# Side-chain substitutions in a minibinder against adenine DNA glycosylase

The target is adenine DNA glycosylase from Actinomycetes.

Target sequence: MLQQTPVSRVLPAYEAWLHRWPTPAALAADSRGEAVRMWGRLGYPRRALRLHESAVAIVEQHGGQVPPDVTDLLALPGIGAYTARAVAAFGFGQRQAVVDTNVRRVAGRLVAGEGRLTPSAAGDLALVEPLLPEEPATAARLSVALMELGALVCTARSPLCPACPVAARCAWRRAGYPAPDVPPEPAQTYAGTDRQVRGLLLGVVRAADRPVPAAALDAVWSDDAQRIRALEALVTDGLIHPLQNGTYALPF

Starting binder sequence: EKIDPVPLGAFGFRQDYRRAKARGESLDKLRREFARFFRHFADTDPSARAYLDRILRDPDFLERLFG

Every structure and binding effect described here is computed rather than measured.

## The binder's N-terminal loop and the start of helix 1

Candidate 1 changes glutamate 1 to glutamine in the starting binder, the first template (the best design so far). Glu1 sits in a loop and has no steady contact with the target. Is this variant predicted to bind more strongly?

Prediction: Yes, it appears to bind far more strongly, and it becomes the template. Gln1 only grazes target Val111 and Leu131. Elsewhere, binder Arg19 gains a salt bridge with target Glu148, while binder Phe41 loses contact with target Pro133. Removing a negative charge may help, but these contacts do not clearly explain so large a gain.

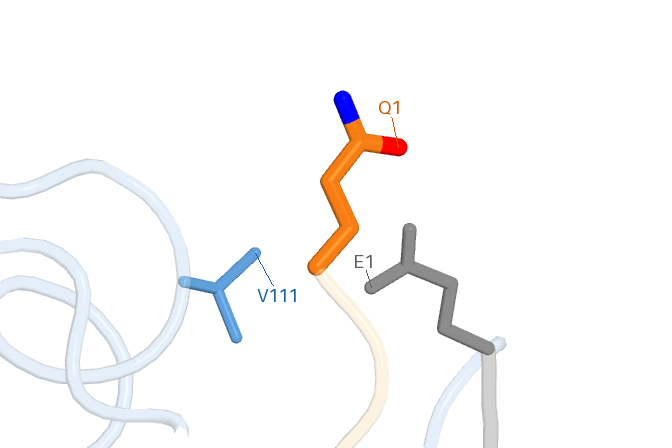
Glutamate 1 (gray) to glutamine (orange) near target Val111 (blue), with the old binder laid onto the new pose. Throughout, dashed lines are the polar contacts of just the one model drawn; some don't hold up in repeat predictions, and the text doesn't count them.

Candidate 2 changes proline 7 to isoleucine in helix 1, where the proline rests against target Pro165. Does this push the predicted affinity up or down?

Prediction: Neither direction, it seems, so the template keeps Pro7. Ile7 meets target Pro165 and also Val166, while binder Phe11 loses contact with target Leu152. The gain and loss may offset each other, or extra nonpolar bulk may count for little here.

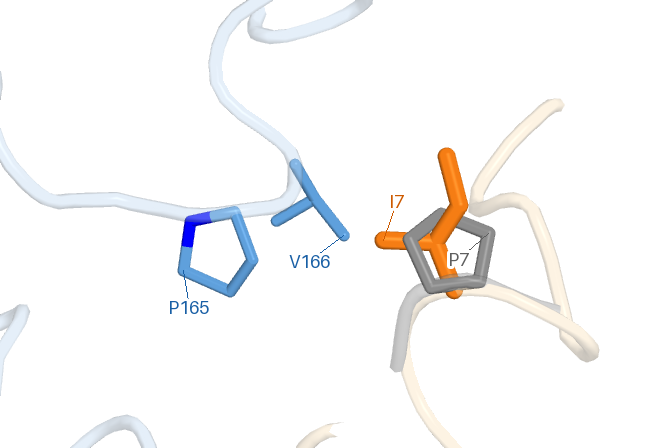
Proline 7 to isoleucine, with target Pro165 and Val166.

Candidate 3 changes proline 5 to tryptophan at the start of helix 1. Pro5 touches target Leu142. How does the modelled binding compare with the template's?

Prediction: It binds better, and Trp5 joins Gln1 in the template. The tryptophan lies against target Leu131, Leu132, Pro133 and Leu142, and hydrogen-bonds to the backbone of Leu131. Binder Asp4 also gains a salt bridge with target Arg169. The indole probably suits this patch because its broad face covers nonpolar side chains while its NH can pair with a backbone carbonyl.

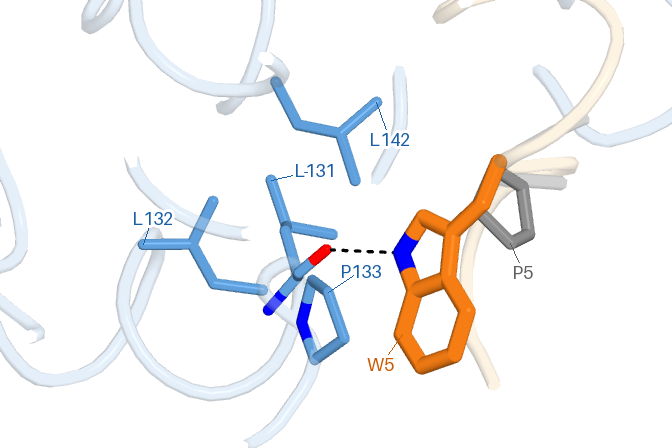
Proline 5 to tryptophan, with target Leu131, Leu132, Pro133 and Leu142.

Candidate 4 changes isoleucine 3 to tyrosine in the N-terminal loop, where Ile3 leans on target Leu131. Could this weaken the modelled interaction?

Prediction: Yes, it likely weakens it, and Ile3 stays. Tyr3 still touches target Leu131 but finds no new partner. The contacts leave the decline unexplained, though a compact aliphatic group may fit beside the leucine better than a large ring with a polar tip.

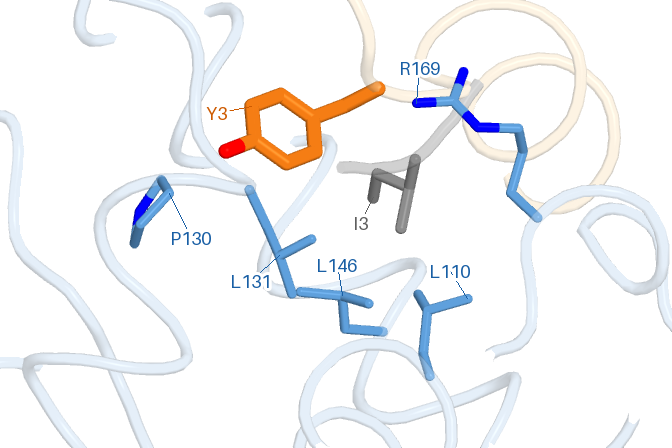
Isoleucine 3 to tyrosine, with target Leu110, Pro130, Leu131, Leu146 and Arg169.

## The nonpolar faces of the binder's helices

Candidate 5 changes phenylalanine 37 to glutamate in helix 2. The ring of Phe37 lies against target Thr138, Arg141 and Leu142. Is the modelled interaction likely to be reinforced?

Prediction: No, it is likely to be severely undermined, and Phe37 remains. Glu37 still touches target Thr138 and Arg141, even forming a salt bridge with the arginine, but it loses Leu142. Binder Arg14 gains a salt bridge with target Glu148, and binder Phe38 meets target Thr138 and Arg141. Against that, binder Trp5 loses its hydrogen bond and its contact with target Leu132, and binder Phe11 parts from target Leu152. The new charge pairs apparently cannot repay the lost nonpolar packing.

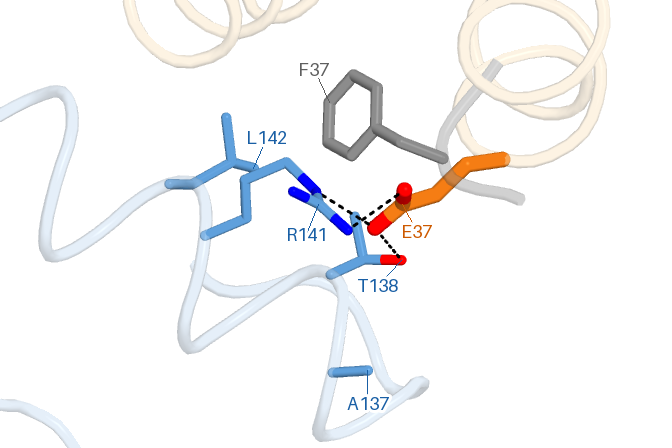
Phenylalanine 37 to glutamate, with target Ala137, Thr138, Arg141 and Leu142.

Candidate 6 changes proline 7 to leucine, at the helix 1 contact with target Pro165. Is the leucine variant predicted to bind more strongly?

Prediction: No, it appears comparable, and the template is unchanged. Leu7 only brushes target Pro165 and Val166. Binder Ile3 picks up target Val166, while binder Asp4 loses its salt bridge with target Arg169. Together with the isoleucine result, this suggests that position 7 accepts larger aliphatic side chains without profiting from them.

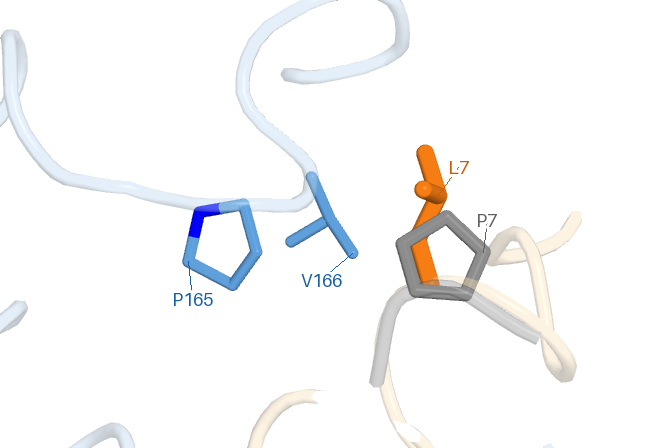
Proline 7 to leucine, with target Pro165 and Val166.

Candidate 7 changes phenylalanine 37 to glutamine, placing a neutral amide where the helix 2 ring meets target Thr138, Arg141 and Leu142. Would you expect the affinity to go up or down?

Prediction: Down, by a wide margin, so the template keeps Phe37. Gln37 touches target Thr138 and Arg141 and hydrogen-bonds to the latter, but it too misses Leu142. Binder Phe41 regains target Pro133, while binder His40 loses target Glu135. Since glutamine is uncharged, the problem it shares with glutamate is probably the loss of a hydrophobic ring that reaches the leucine.

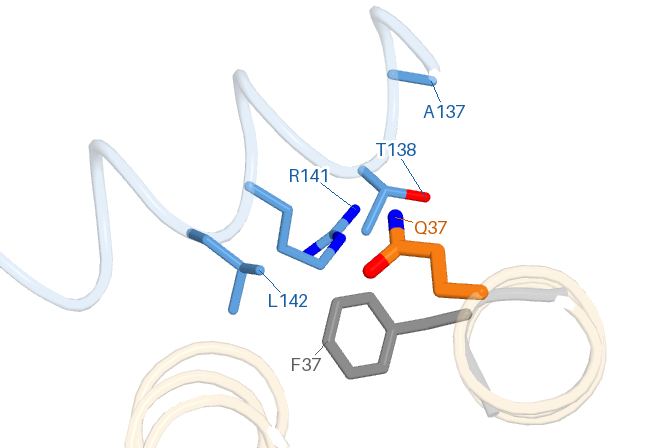
Phenylalanine 37 to glutamine, with target Ala137, Thr138, Arg141 and Leu142.

Candidate 8 changes phenylalanine 11 to valine in helix 1. Phe11 nestles among target Glu148, Leu149, Leu152, Val153 and Pro165. After this substitution, how does predicted binding compare with the template's?

Prediction: It binds far worse, and Phe11 stays. The variant cannot be placed reliably on the target, so its contacts are unknown. Valine is hydrophobic, but it is probably too short to fill the largely nonpolar hollow that the ring occupies.

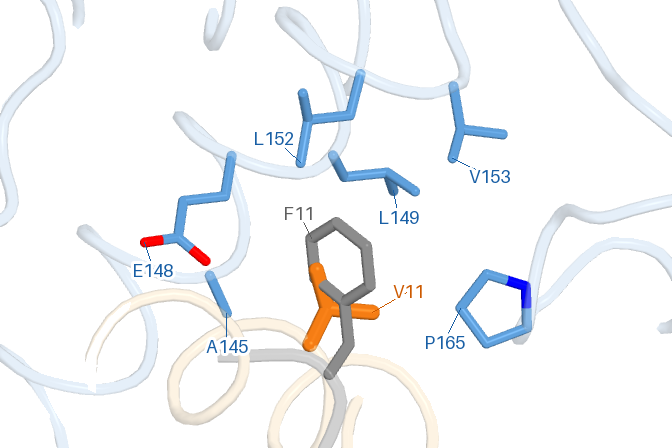
Phenylalanine 11 to valine, with target Ala145, Glu148, Leu149, Leu152, Val153 and Pro165.

## Around target Arg141 and Glu148

Candidate 9 changes phenylalanine 13 to tyrosine, adding a hydroxyl to a helix 1 ring that rests on target Arg141. Could this weaken the computed interaction?

Prediction: Unlikely; it should stay similar, and the template retains Phe13. Tyr13 keeps the contact with target Arg141. That arginine gains a hydrogen bond with the backbone of binder Gly12 and loses its salt bridge with binder Glu33. Either ring seems able to lie against it, with no evident net benefit from the hydroxyl.

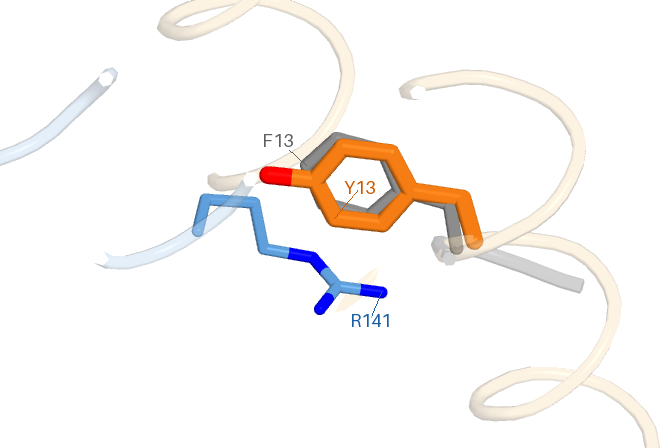
Phenylalanine 13 to tyrosine, with target Arg141.

Candidate 10 changes phenylalanine 37 to proline, where helix 2 contacts target Thr138, Arg141 and Leu142. Is this expected to reinforce the interaction?

Prediction: No, it likely undermines it greatly, and Phe37 is kept. No dependable bound arrangement emerges. Like glutamate and glutamine, proline removes the aromatic surface, which is probably much of the cost. It also lacks a backbone NH and may distort the helix.

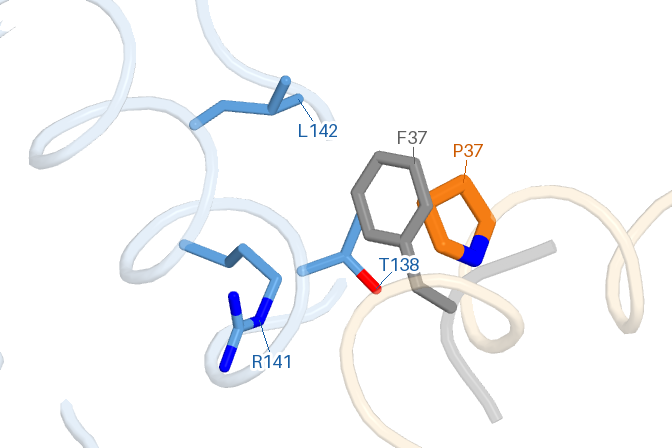
Phenylalanine 37 to proline, laid onto the template's pose, with target Thr138, Arg141 and Leu142.

Candidate 11 changes glutamine 15 to aspartate in helix 1. Gln15 lies alongside target Glu148 and Leu152. Is stronger binding predicted for this variant?

Prediction: No, it appears to bind far more weakly, so Gln15 remains. Asp15 still touches target Glu148, bringing negative charges close together, and it no longer reaches target Leu152. Repulsion is the likely cause, perhaps compounded by the shorter side chain.

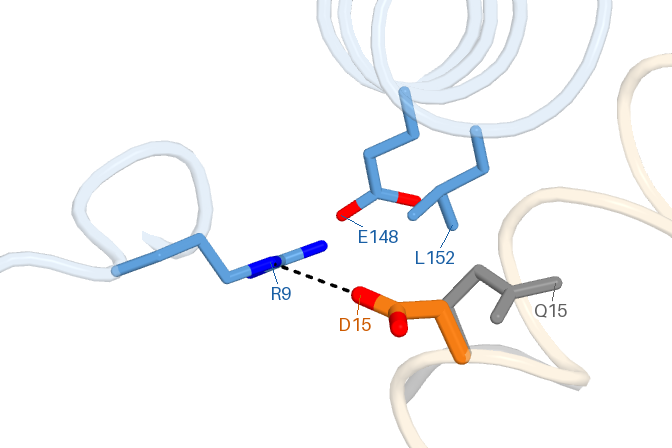
Glutamine 15 to aspartate, with target Arg9, Glu148 and Leu152.

Candidate 12 changes glutamate 33 to glutamine in helix 2, where Glu33 forms a salt bridge with target Arg141. In your view, does the predicted affinity rise or fall?

Prediction: Neither, it seems, and the template keeps Glu33. Gln33 forms a hydrogen bond with target Arg141 in place of the salt bridge. A neutral polar partner may suffice, possibly because binder Asp16 also pairs with that arginine.

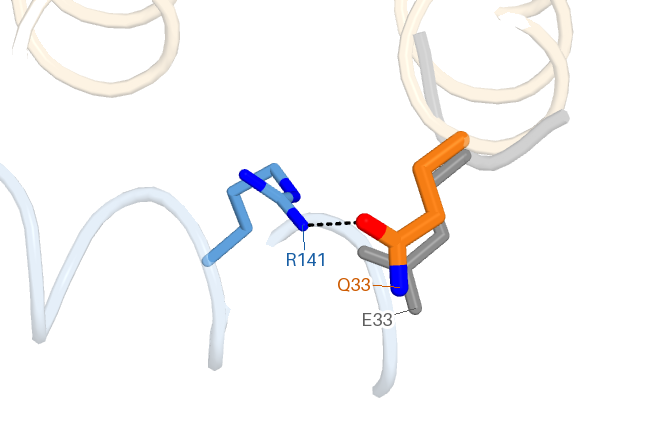
Glutamate 33 to glutamine, with target Arg141.

## Helix 1 and the target's leucine-rich surface

Candidate 13 changes tryptophan 5 to alanine. Trp5 covers target Leu131, Leu132, Pro133 and Leu142 and hydrogen-bonds to the Leu131 backbone. How does the variant compare with the template in computed binding?

Prediction: It binds much worse, and Trp5 stays. Ala5 reaches only target Leu142, and the binder shifts on the target. The salt bridge from binder Asp4 to target Arg169 disappears, as does the contact between binder His40 and target Glu135. Like the original proline, alanine seems too small to span this patch, and its side chain offers no hydrogen bond.

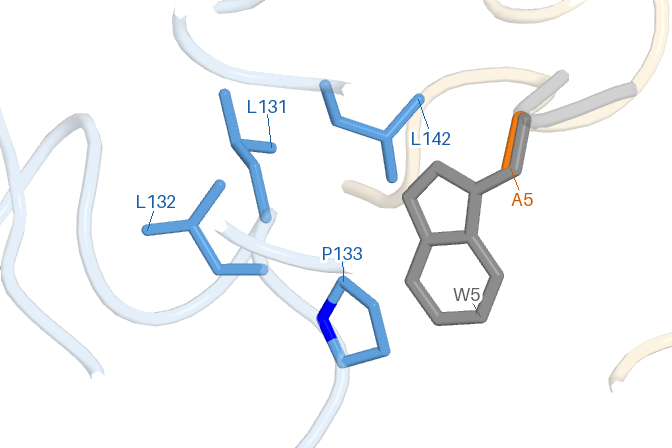
Tryptophan 5 to alanine, with target Leu131, Leu132, Pro133 and Leu142.

Candidate 14 changes leucine 8 to arginine in helix 1, where Leu8 sits against target Leu142, Ala145 and Leu146. Might the modelled interaction weaken?

Prediction: Yes, it likely weakens sharply, and the template keeps Leu8. The variant's placement is too uncertain to assign contacts. A plausible reason is that arginine would have to shed water and bury its charge among nonpolar side chains that cannot compensate.

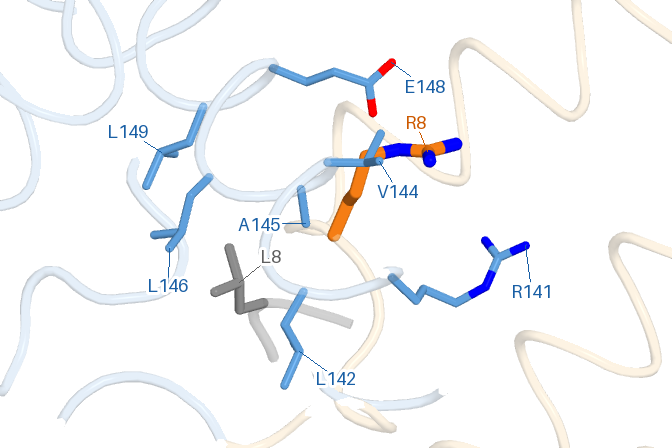
Leucine 8 to arginine, laid onto the template's pose, with target residues including Leu142, Ala145, Leu146 and Leu149.

Candidate 15 changes phenylalanine 11 to alanine, at the helix 1 position facing target Glu148, Leu149, Leu152, Val153 and Pro165. Is the computed interaction likely to be reinforced?

Prediction: No, it is likely to be heavily undermined, and Phe11 remains. As with valine, no trustworthy bound structure results. Alanine favors helices, so the common cause is more probably the missing ring than a less stable helix.

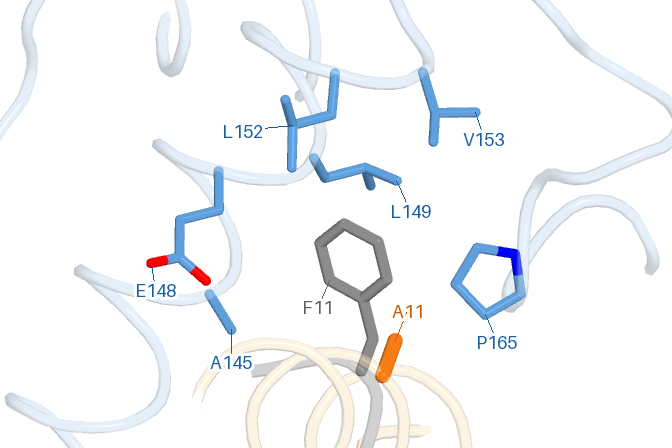
Phenylalanine 11 to alanine, with target Ala145, Glu148, Leu149, Leu152, Val153 and Pro165.

## The whole interface

The best design is candidate 3, which combines glutamate 1 to glutamine with proline 5 to tryptophan. It is predicted to bind far better than the starting binder, and its interface is modelled with confidence.

Final binder sequence: QKIDWVPLGAFGFRQDYRRAKARGESLDKLRREFARFFRHFADTDPSARAYLDRILRDPDFLERLFG

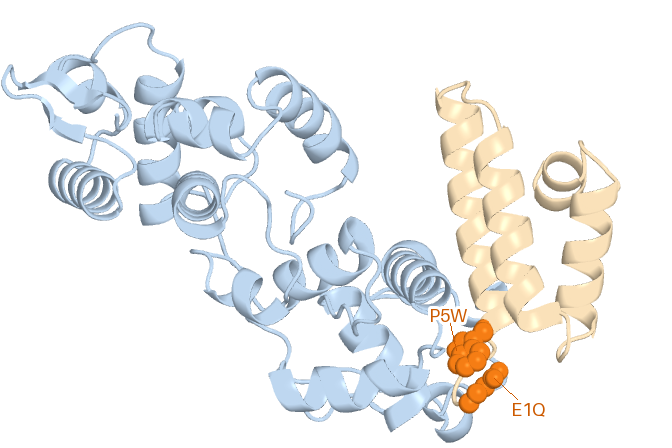
The final complex, with the target pale blue, the binder pale orange, and the substituted binder side chains Gln1 and Trp5 as orange spheres.

The predictions favor a binder that covers this target's nonpolar surface with large hydrophobic side chains. Binder Trp5 spans the target's Leu131 to Pro133 loop and bonds to its backbone. Binder Leu8 meets target Leu142, Ala145 and Leu146, while binder Phe11 fills the space by target Leu149, Leu152 and Val153. From helix 2, binder Phe37 covers target Thr138, Arg141 and Leu142.

Around this core, the predictions prefer glutamine to the acidic alternatives tried at binder positions 1 and 15, and isoleucine to tyrosine at position 3. They are about equally content with proline, isoleucine or leucine at 7, phenylalanine or tyrosine at 13, and glutamate or glutamine at 33.

They disfavor shrinking binder Trp5 or Phe11, putting arginine at position 8, and pointing an acid from position 15 toward target Glu148. They also disfavor replacing binder Phe37 with proline or a polar side chain, even one that gains a salt bridge or hydrogen bond with target Arg141.